Our starting design is a nanobody that, as modelled, lies across the strands of a DUF35 domain-containing protein from Actinomycetaceae, using both CDR3 and one face of its framework. Every structure and outcome here comes from a structural model, so treat each as a plausible prediction that no experiment has checked.

Here is the target: MATPVWVTGDIIAITYPGAPGGNGAHTPEVRIAVETTAGLLTLIFQGRRTIDCVRVGDRIRARIVPLRRRGVLVAYNPEYIVL

And here is the starting nanobody: QVQLQESGGGLVQAGGSLRLSCVASGRTLDNFYMVWFRQAPGKERKFVAAIHLGIAGYAESVKGRFTISRDNAKNTVHLQMNSLKPEDTAVYYCHSFHFKEYLHYWGKGTQVTVSS

Structure prediction before any mutation:
Amino acid sequence: MATPVWVTGDIIAITYPGAPGGNGAHTPEVRIAVETTAGLLTLIFQGRRTIDCVRVGDRIRARIVPLRRRGVLVAYNPEYIVL
Amino acid sequence: QVQLQESGGGLVQAGGSLRLSCVASGRTLDNFYMVWFRQAPGKERKFVAAIHLGIAGYAESVKGRFTISRDNAKNTVHLQMNSLKPEDTAVYYCHSFHFKEYLHYWGKGTQVTVSS
Repeated sequence: MATPVWVTGDIIAITYPGAPGGNGAHTPEVRIAVETTAGLLTLIFQGRRTIDCVRVGDRIRARIVPLRRRGVLVAYNPEYIVL
Repeated sequence: QVQLQESGGGLVQAGGSLRLSCVASGRTLDNFYMVWFRQAPGKERKFVAAIHLGIAGYAESVKGRFTISRDNAKNTVHLQMNSLKPEDTAVYYCHSFHFKEYLHYWGKGTQVTVSS
């Protein structure tokens, strides 16, 4: 059983779902890149086209179960607090 | 084999300006996020600025003083640093990443020293 942990870092990028190519044919997602002391973290919010009150340069605290892909931490639909 | 190389660092007096460059080689990085970080002695590395597809973002401490820009034809990103303060003294690193490919690259850094 994986134990969730809180990580904190700087938001360095946010990518929203693209407009073209069969919109609605795929689940939309928002991705947020966060630079942390443990390295790069990608937060993936599935089923959303937008996410409120976050912008590049903000600090963010996210509750994640660590998962790595090519050395990058990845978390799906985490709880978070913008600081 | 992708490499990022920073240049343009140096010693400048407070209130002065510097322009940093980061040149990518080994592939084009047109769709990558290009990011500047800095690390002061004894401190953690901190976000400075990022740019992707013409959209730029900045750390609050540099907003209004620093401008990130990108020249895709030269595979280069720039950081124009104006109104420099001693607290801007750091090694500045260029970073590049692609969200969906999970590829990321780091430069070796360039020293910026701002004297009072």

We number residues sequentially along each chain, without an antibody numbering scheme. In the binder's CDR3, Phe97 and Phe99 cover the target's strands around Ala13 and Ala33, while Tyr102 reaches toward the target's Arg31 and Val72. From CDR1, Tyr33 hydrogen-bonds to the target's Thr15 and the backbone of Ile14. In the framework, Phe37 and Phe47 rest on the target's Ile12, and Arg45 forms a salt bridge with the target's Glu35. Each step makes one mutation in the baseline, meaning the best design so far.

We begin with Y102H, and predicted engagement of the target wanes. In the baseline, the binder's Tyr102 hydrogen-bonds to the target's Arg31 and lies against Arg69, Arg70, Val72 and Val74. With histidine, the model finds no pose it trusts. The smaller ring probably cannot both cover that surface and reach Arg31.

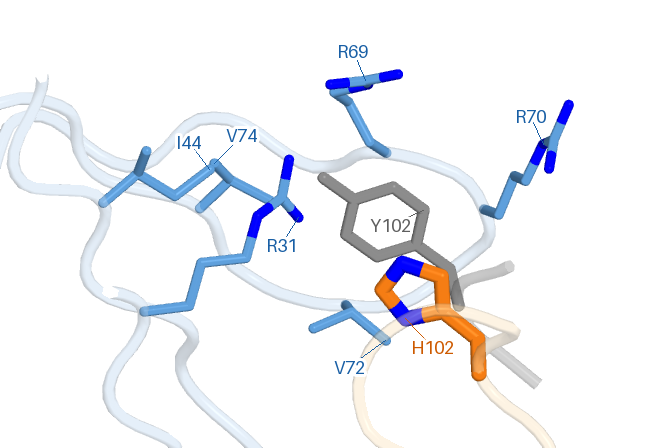
Y102H beside the target's Arg31, Arg70 and Val72, with the old side chain gray, the new one orange and the target's residues blue. In every panel, a dashed line is a polar contact in that particular model; the text goes by what most predictions agree on, which may be fewer bonds.

Under A50Y, the interface is expected to become weaker. The binder's Ala50, in CDR2, only grazes the target's Ile12. A tyrosine could in principle cover more of that nonpolar side chain, but the variant has no reliable placement, which may mean there is little room here.

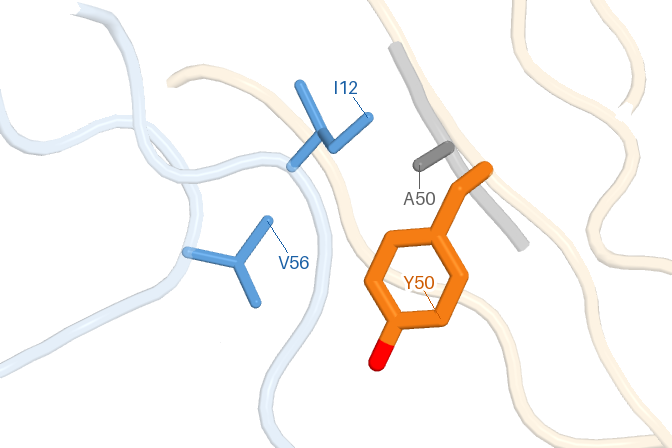
A50Y with the target's Ile12 and Val56.

Consider V35I. Relative to the baseline, the computed affinity is lowered. The binder's Val35, in CDR1, also brushes the target's Ile12. Isoleucine adds just one carbon, yet the pose becomes uncertain. That faint contact does not explain the loss, though valine may suit the nanobody's own packing.

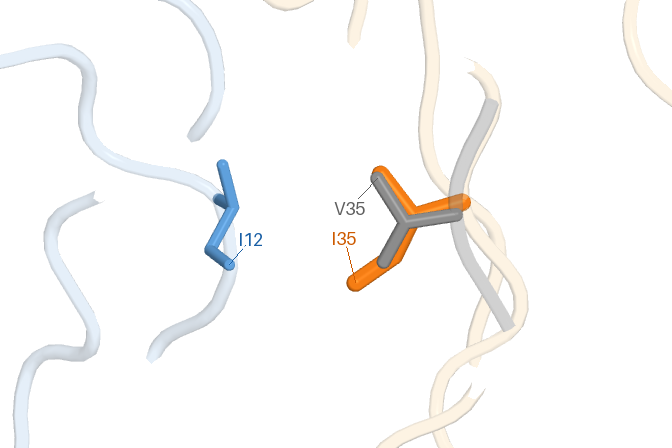
V35I next to the target's Ile12.

Applied to the baseline, H104Y is predicted to disfavor binding. The binder's His104, in CDR3, sits at the fringe of the target's Arg70 and Val72. Tyrosine leaves the model unsure of the complex, perhaps because a longer, rigid ring is awkward to fit there.

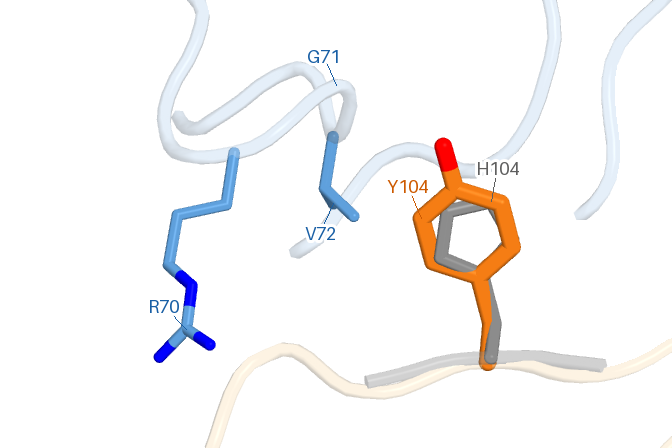
H104Y near the target's Arg70, Gly71 and Val72.

With Y102I, the modelled binder grips the target worse. Isoleucine is a reasonable partner for the target's Val72 and Val74, but it has neither a flat face for the arginines nor a hydroxyl for Arg31. No dependable pose emerges, suggesting that nonpolar character alone is not enough.

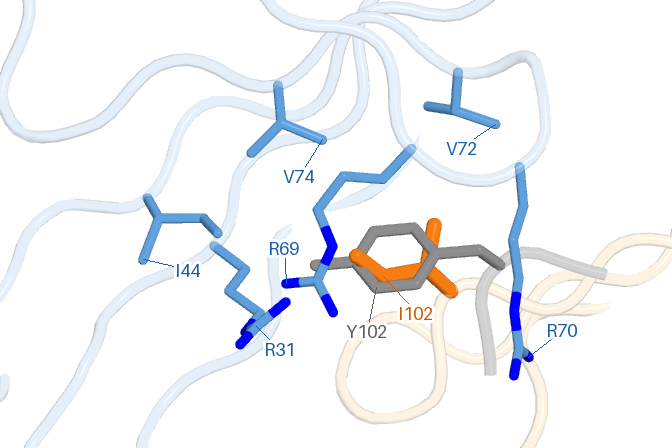
Y102I among the target's Arg31, Arg69, Arg70, Val72 and Val74.

Were the binder to take on A50I, the predicted result would be a loss of binding. Alanine's light touch on the target's Ile12 gives way to an unresolved complex. Isoleucine is smaller than tyrosine and wholly nonpolar, so the shared difficulty may simply be bulk.

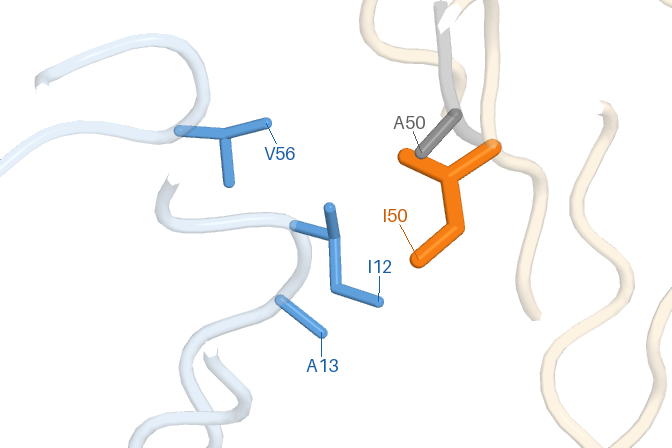
A50I with the target's Ile12, Ala13 and Val56.

For the A50L variant, computed engagement weakens. Leucine branches farther from the backbone than isoleucine does, giving it a different way to approach the target's Ile12, but the binding geometry is again in doubt. Rearranging the extra carbons apparently does not make room for them.

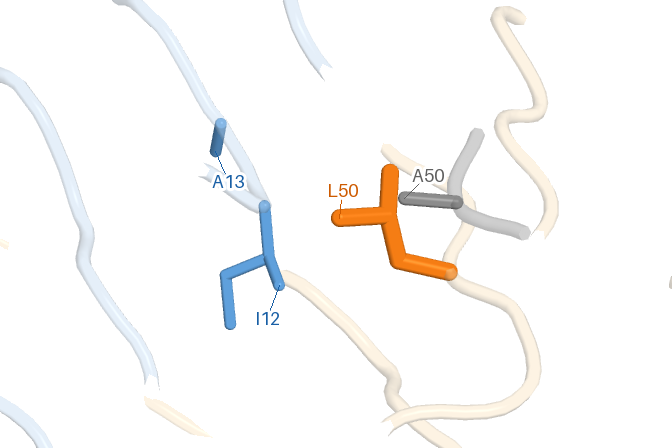
A50L beside the target's Ile12 and Ala13.

Under V35D, the predicted interface gets weaker. The mutation puts a negative charge where the binder's valine skims the target's Ile12, and the model cannot settle on a pose. Nonpolar surroundings would compensate a carboxylate poorly. Taken with V35I, this suggests that both valine's size and its chemistry matter.

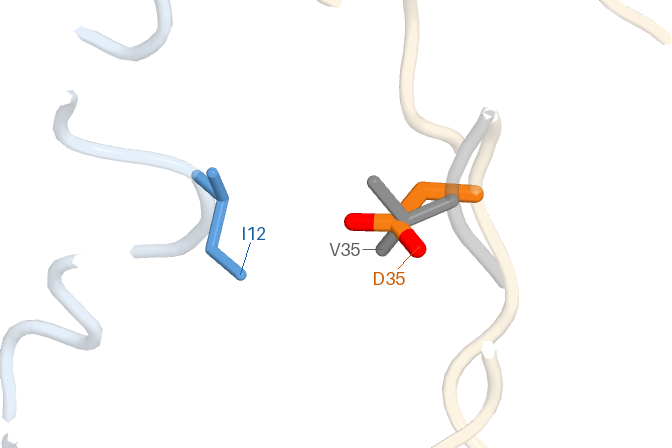
V35D, laid onto the baseline's pose, near the target's Ile12.

Now consider L103A, which lowers the expected affinity. The binder's Leu103, in CDR3, makes only glancing contact with the target's Arg70, yet trimming it leaves no convincing complex. So little contact hardly accounts for that; the leucine may help hold the loop in shape.

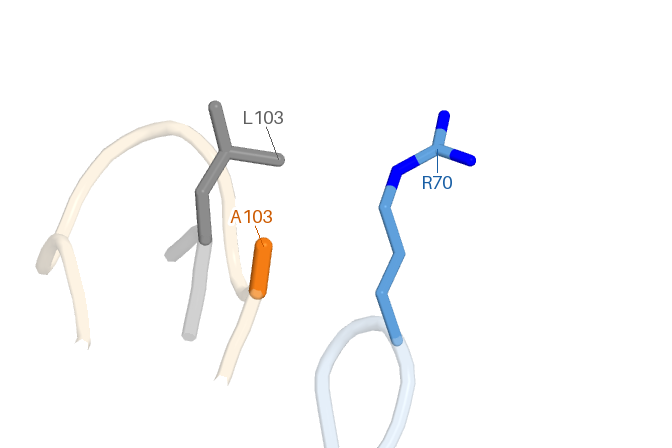
L103A next to the target's Arg70.

Applied to the baseline, F97W works against binding in the prediction. The binder's Phe97 nestles against the target's Ile12, Ala13, Ala33 and Leu40, a thoroughly nonpolar patch. With tryptophan, the placement is unreliable. Its double ring and polar NH are probably a poorer match than a plain phenyl ring.

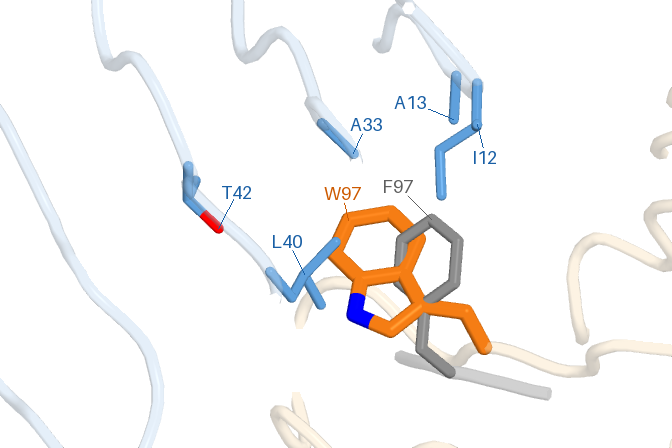
F97W over the target's Ile12, Ala13, Ala33 and Leu40.

With G57N, the binder is predicted to grip the target better. Its Gly57, in CDR2, scarcely reaches the target's Val56, whereas asparagine rests against that loop residue. Elsewhere, the binder's Glu44 gains a salt bridge to the target's Arg59, and its Trp106 meets the target's Glu35. A modest side chain seems to fill a gap and help seat the framework. We carry G57N into the baseline.

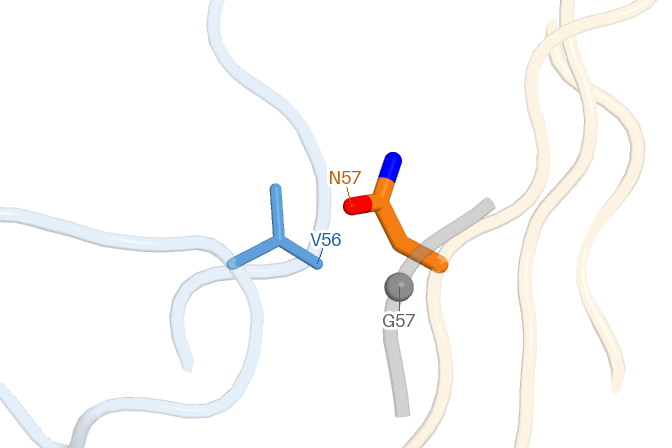
G57N beside the target's Val56.

Were we to add F99Y, we would expect a loss of binding. The binder's Phe99 spreads over the target's Ala13, Thr15, Arg31, Ile32, Ala33 and Thr42, and in this baseline its backbone hydrogen-bonds to Arg31. Tyrosine keeps only the packing on Thr15 and Arg31. The binder's Lys100 also leaves Arg31, although its Leu53 picks up the target's Pro20. The added hydroxyl probably stops the ring from settling into the same spot.

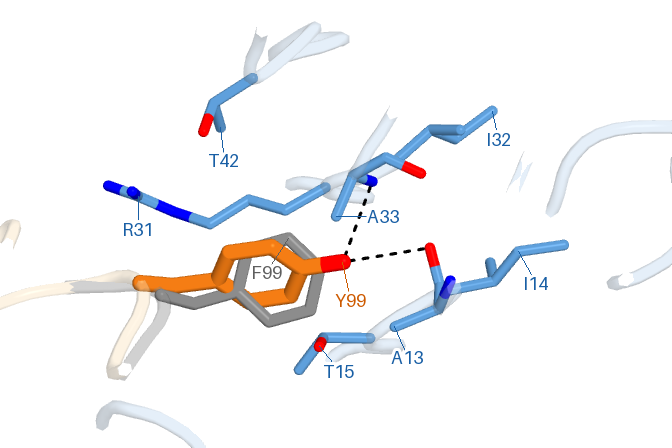
F99Y with the target's Ala13, Thr15, Arg31, Ala33 and Thr42.

Modelled engagement by the F99L variant declines. Leucine touches only the target's Arg31 and Ala33, and the backbone hydrogen bond goes. The binder's Phe97 and Tyr102 gain contact with the target's Ala13 and Thr42 respectively, but this does not make up the difference. The site seems to prefer a broad, flat, unsubstituted ring.

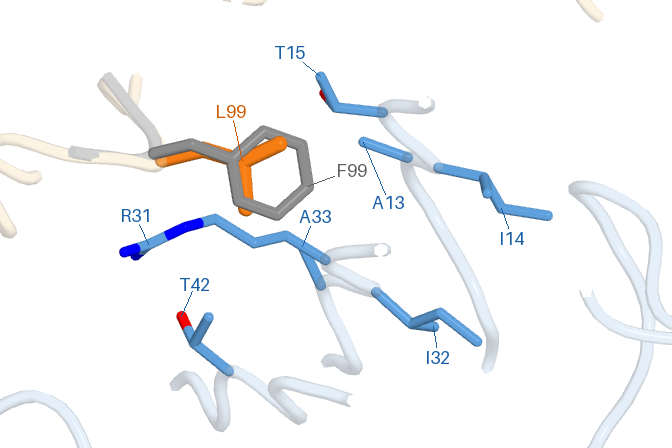
F99L against the target's Ala13, Thr15, Arg31, Ala33 and Thr42.

Under E101S, the interface is predicted to become stronger. This CDR3 residue hydrogen-bonds to the target's Arg70 through its backbone, so serine keeps the bond, and the glutamate has no salt bridge to lose. The binder's Lys100 moves from the target's Arg31 to Asn23, packing there and bonding to its backbone, while the binder's His52 meets the target's Gly21. The smaller side chain may let the loop adjust, though the local contact alone does not explain the gain. E101S joins G57N in the baseline.

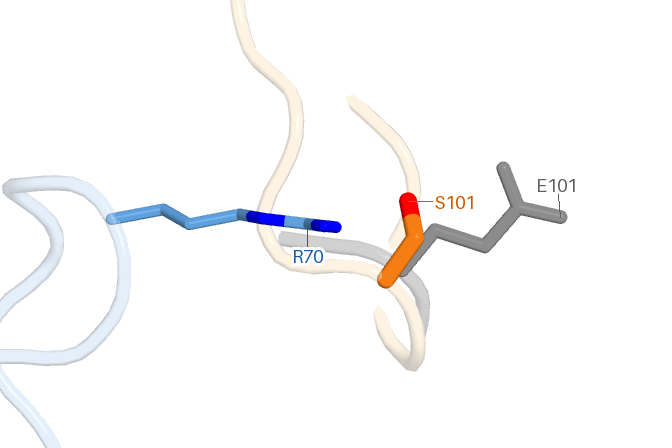
E101S next to the target's Arg70.

Consider H104Q. Against the baseline, the computed affinity is raised. By now the binder's His104 hydrogen-bonds to the backbone of the target's Arg70 and touches Val72; glutamine trades these for packing on Leu40. The binder's Phe47 regains its packing and backbone hydrogen bond with the target's Asp10, while the recent contacts with Gly21 and Asn23 disappear. A slender, flexible side chain may fit here more easily than either ring. We keep H104Q as well.

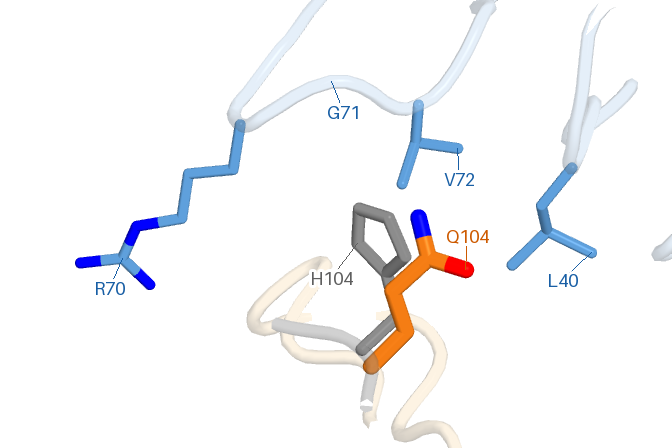
H104Q with the target's Leu40, Arg70 and Val72.

Applied to the baseline, I55T is roughly neutral for predicted binding. Neither isoleucine nor threonine at this CDR2 position makes lasting contact with the target, so the change in polarity presumably has little to act on. The baseline keeps Ile55.

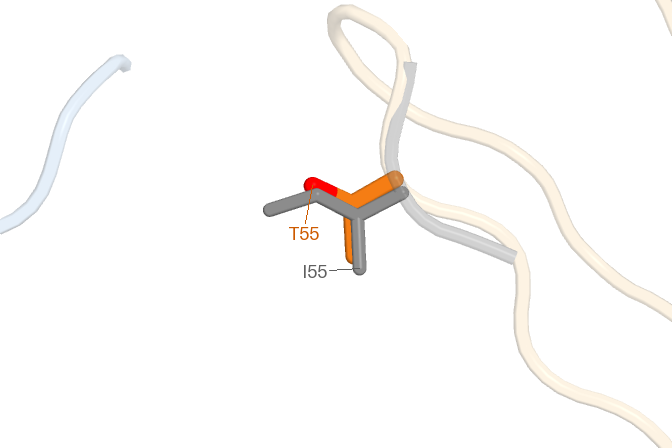
I55T, with no target residue near enough to be drawn.

With F97H, the modelled grip is far worse. The binder's Phe97 lies on the target's Ile12, Ala33 and Leu40, and replacing it leaves the complex without a trustworthy pose. Histidine is smaller and polar, and its nitrogens would find few partners on this patch. Alongside F97W, that points to a need for a nonpolar ring of phenylalanine's size.

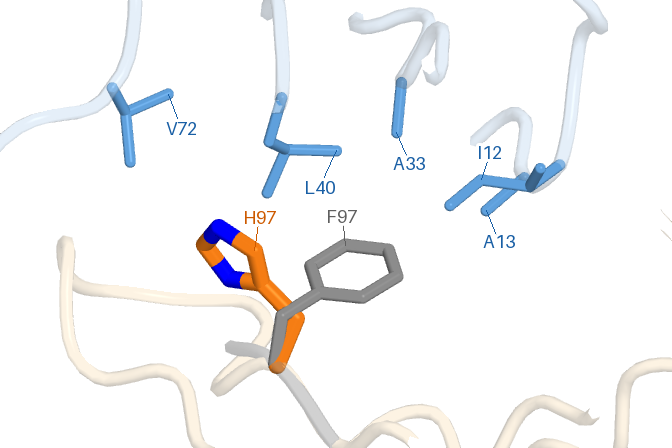
F97H, laid onto the baseline's pose, over the target's Ile12, Ala33 and Leu40.

Were the binder to take on N57I, the prediction is a large loss of binding. Isoleucine still meets the target's Val56, as asparagine does. But the binder's Phe47 loses its packing on the target's Asp10 and Gly57, along with its backbone hydrogen bond to Asp10. The branched side chain may shift the neighboring framework, so an appealing nonpolar pairing can cost more than it offers.

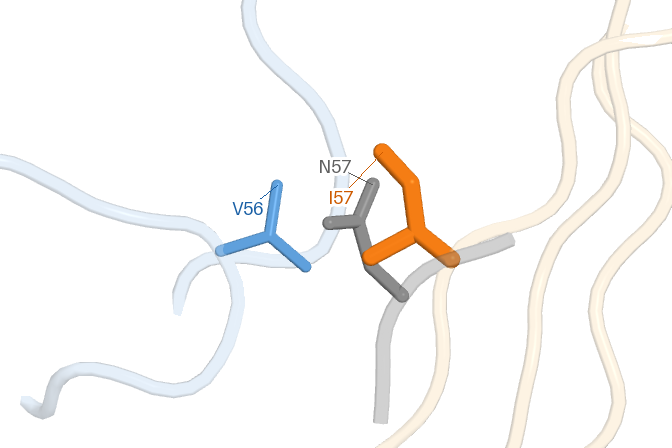
N57I beside the target's Val56.

For the Y102R variant, predicted engagement falls sharply. Tyrosine's hydrogen bond to the target's Arg31 and its packing from Arg69 to Val74 give way to a complex the model cannot place with confidence. Like histidine and isoleucine, arginine lacks the hydroxyl-tipped ring, and it probably adds repulsion from the target's Arg31, Arg69 and Arg70.

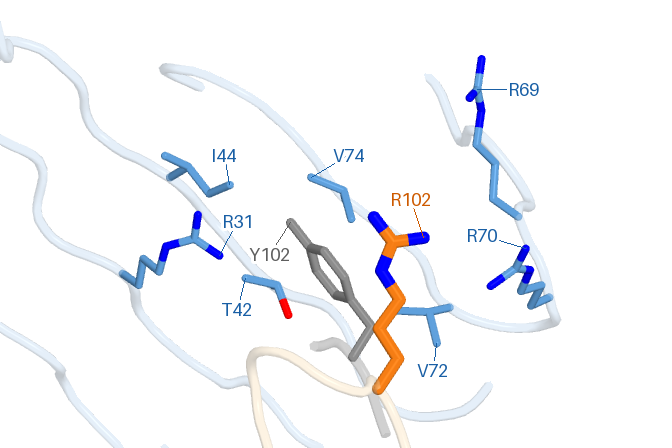
Y102R among the target's Arg31, Arg69, Arg70, Val72 and Val74.

The best design overall is therefore G57N+E101S+H104Q. It is predicted to bind far better than the start, and its interface is modelled with confidence.

Its sequence is: QVQLQESGGGLVQAGGSLRLSCVASGRTLDNFYMVWFRQAPGKERKFVAAIHLGIANYAESVKGRFTISRDNAKNTVHLQMNSLKPEDTAVYYCHSFHFKSYLQYWGKGTQVTVSS

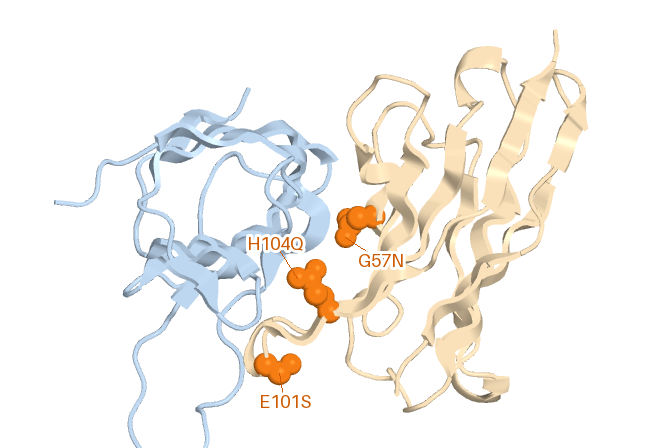
The whole final complex, with the target pale blue, the binder pale orange and the side chains changed by G57N+E101S+H104Q as orange spheres.

So what does this target want from a binder? The predictions favor an aromatic core in CDR3: Phe97 on the target's Ile12, Ala33 and Leu40, Phe99 across the strands around Ala13 and Arg31, and Tyr102 bonding to Arg31 while covering Val72 and Val74. Even close relatives of these residues fare worse. Beside that core, the binder's Phe37 and Phe47 cover the target's Ile12, and its Glu44, Arg45 and Lys46 pair with the target's Arg59, Glu35 and Asp10 respectively, although no step tests these framework positions.

The predicted gains come from modest, uncharged polar side chains around the core: the binder's Asn57 against the target's Val56, Ser101 with its backbone bonded to Arg70, and Gln104 against Leu40. The predictions also favor keeping the binder's Val35, Ala50 and Leu103, even though each starts with only a light touch on the target. What they argue against is extra bulk at binder position 50, isoleucine or aspartate at 35, isoleucine at 57, tyrosine at 104, a polar ring at 97, and a positive charge at 102, where the target already presents a cluster of arginines.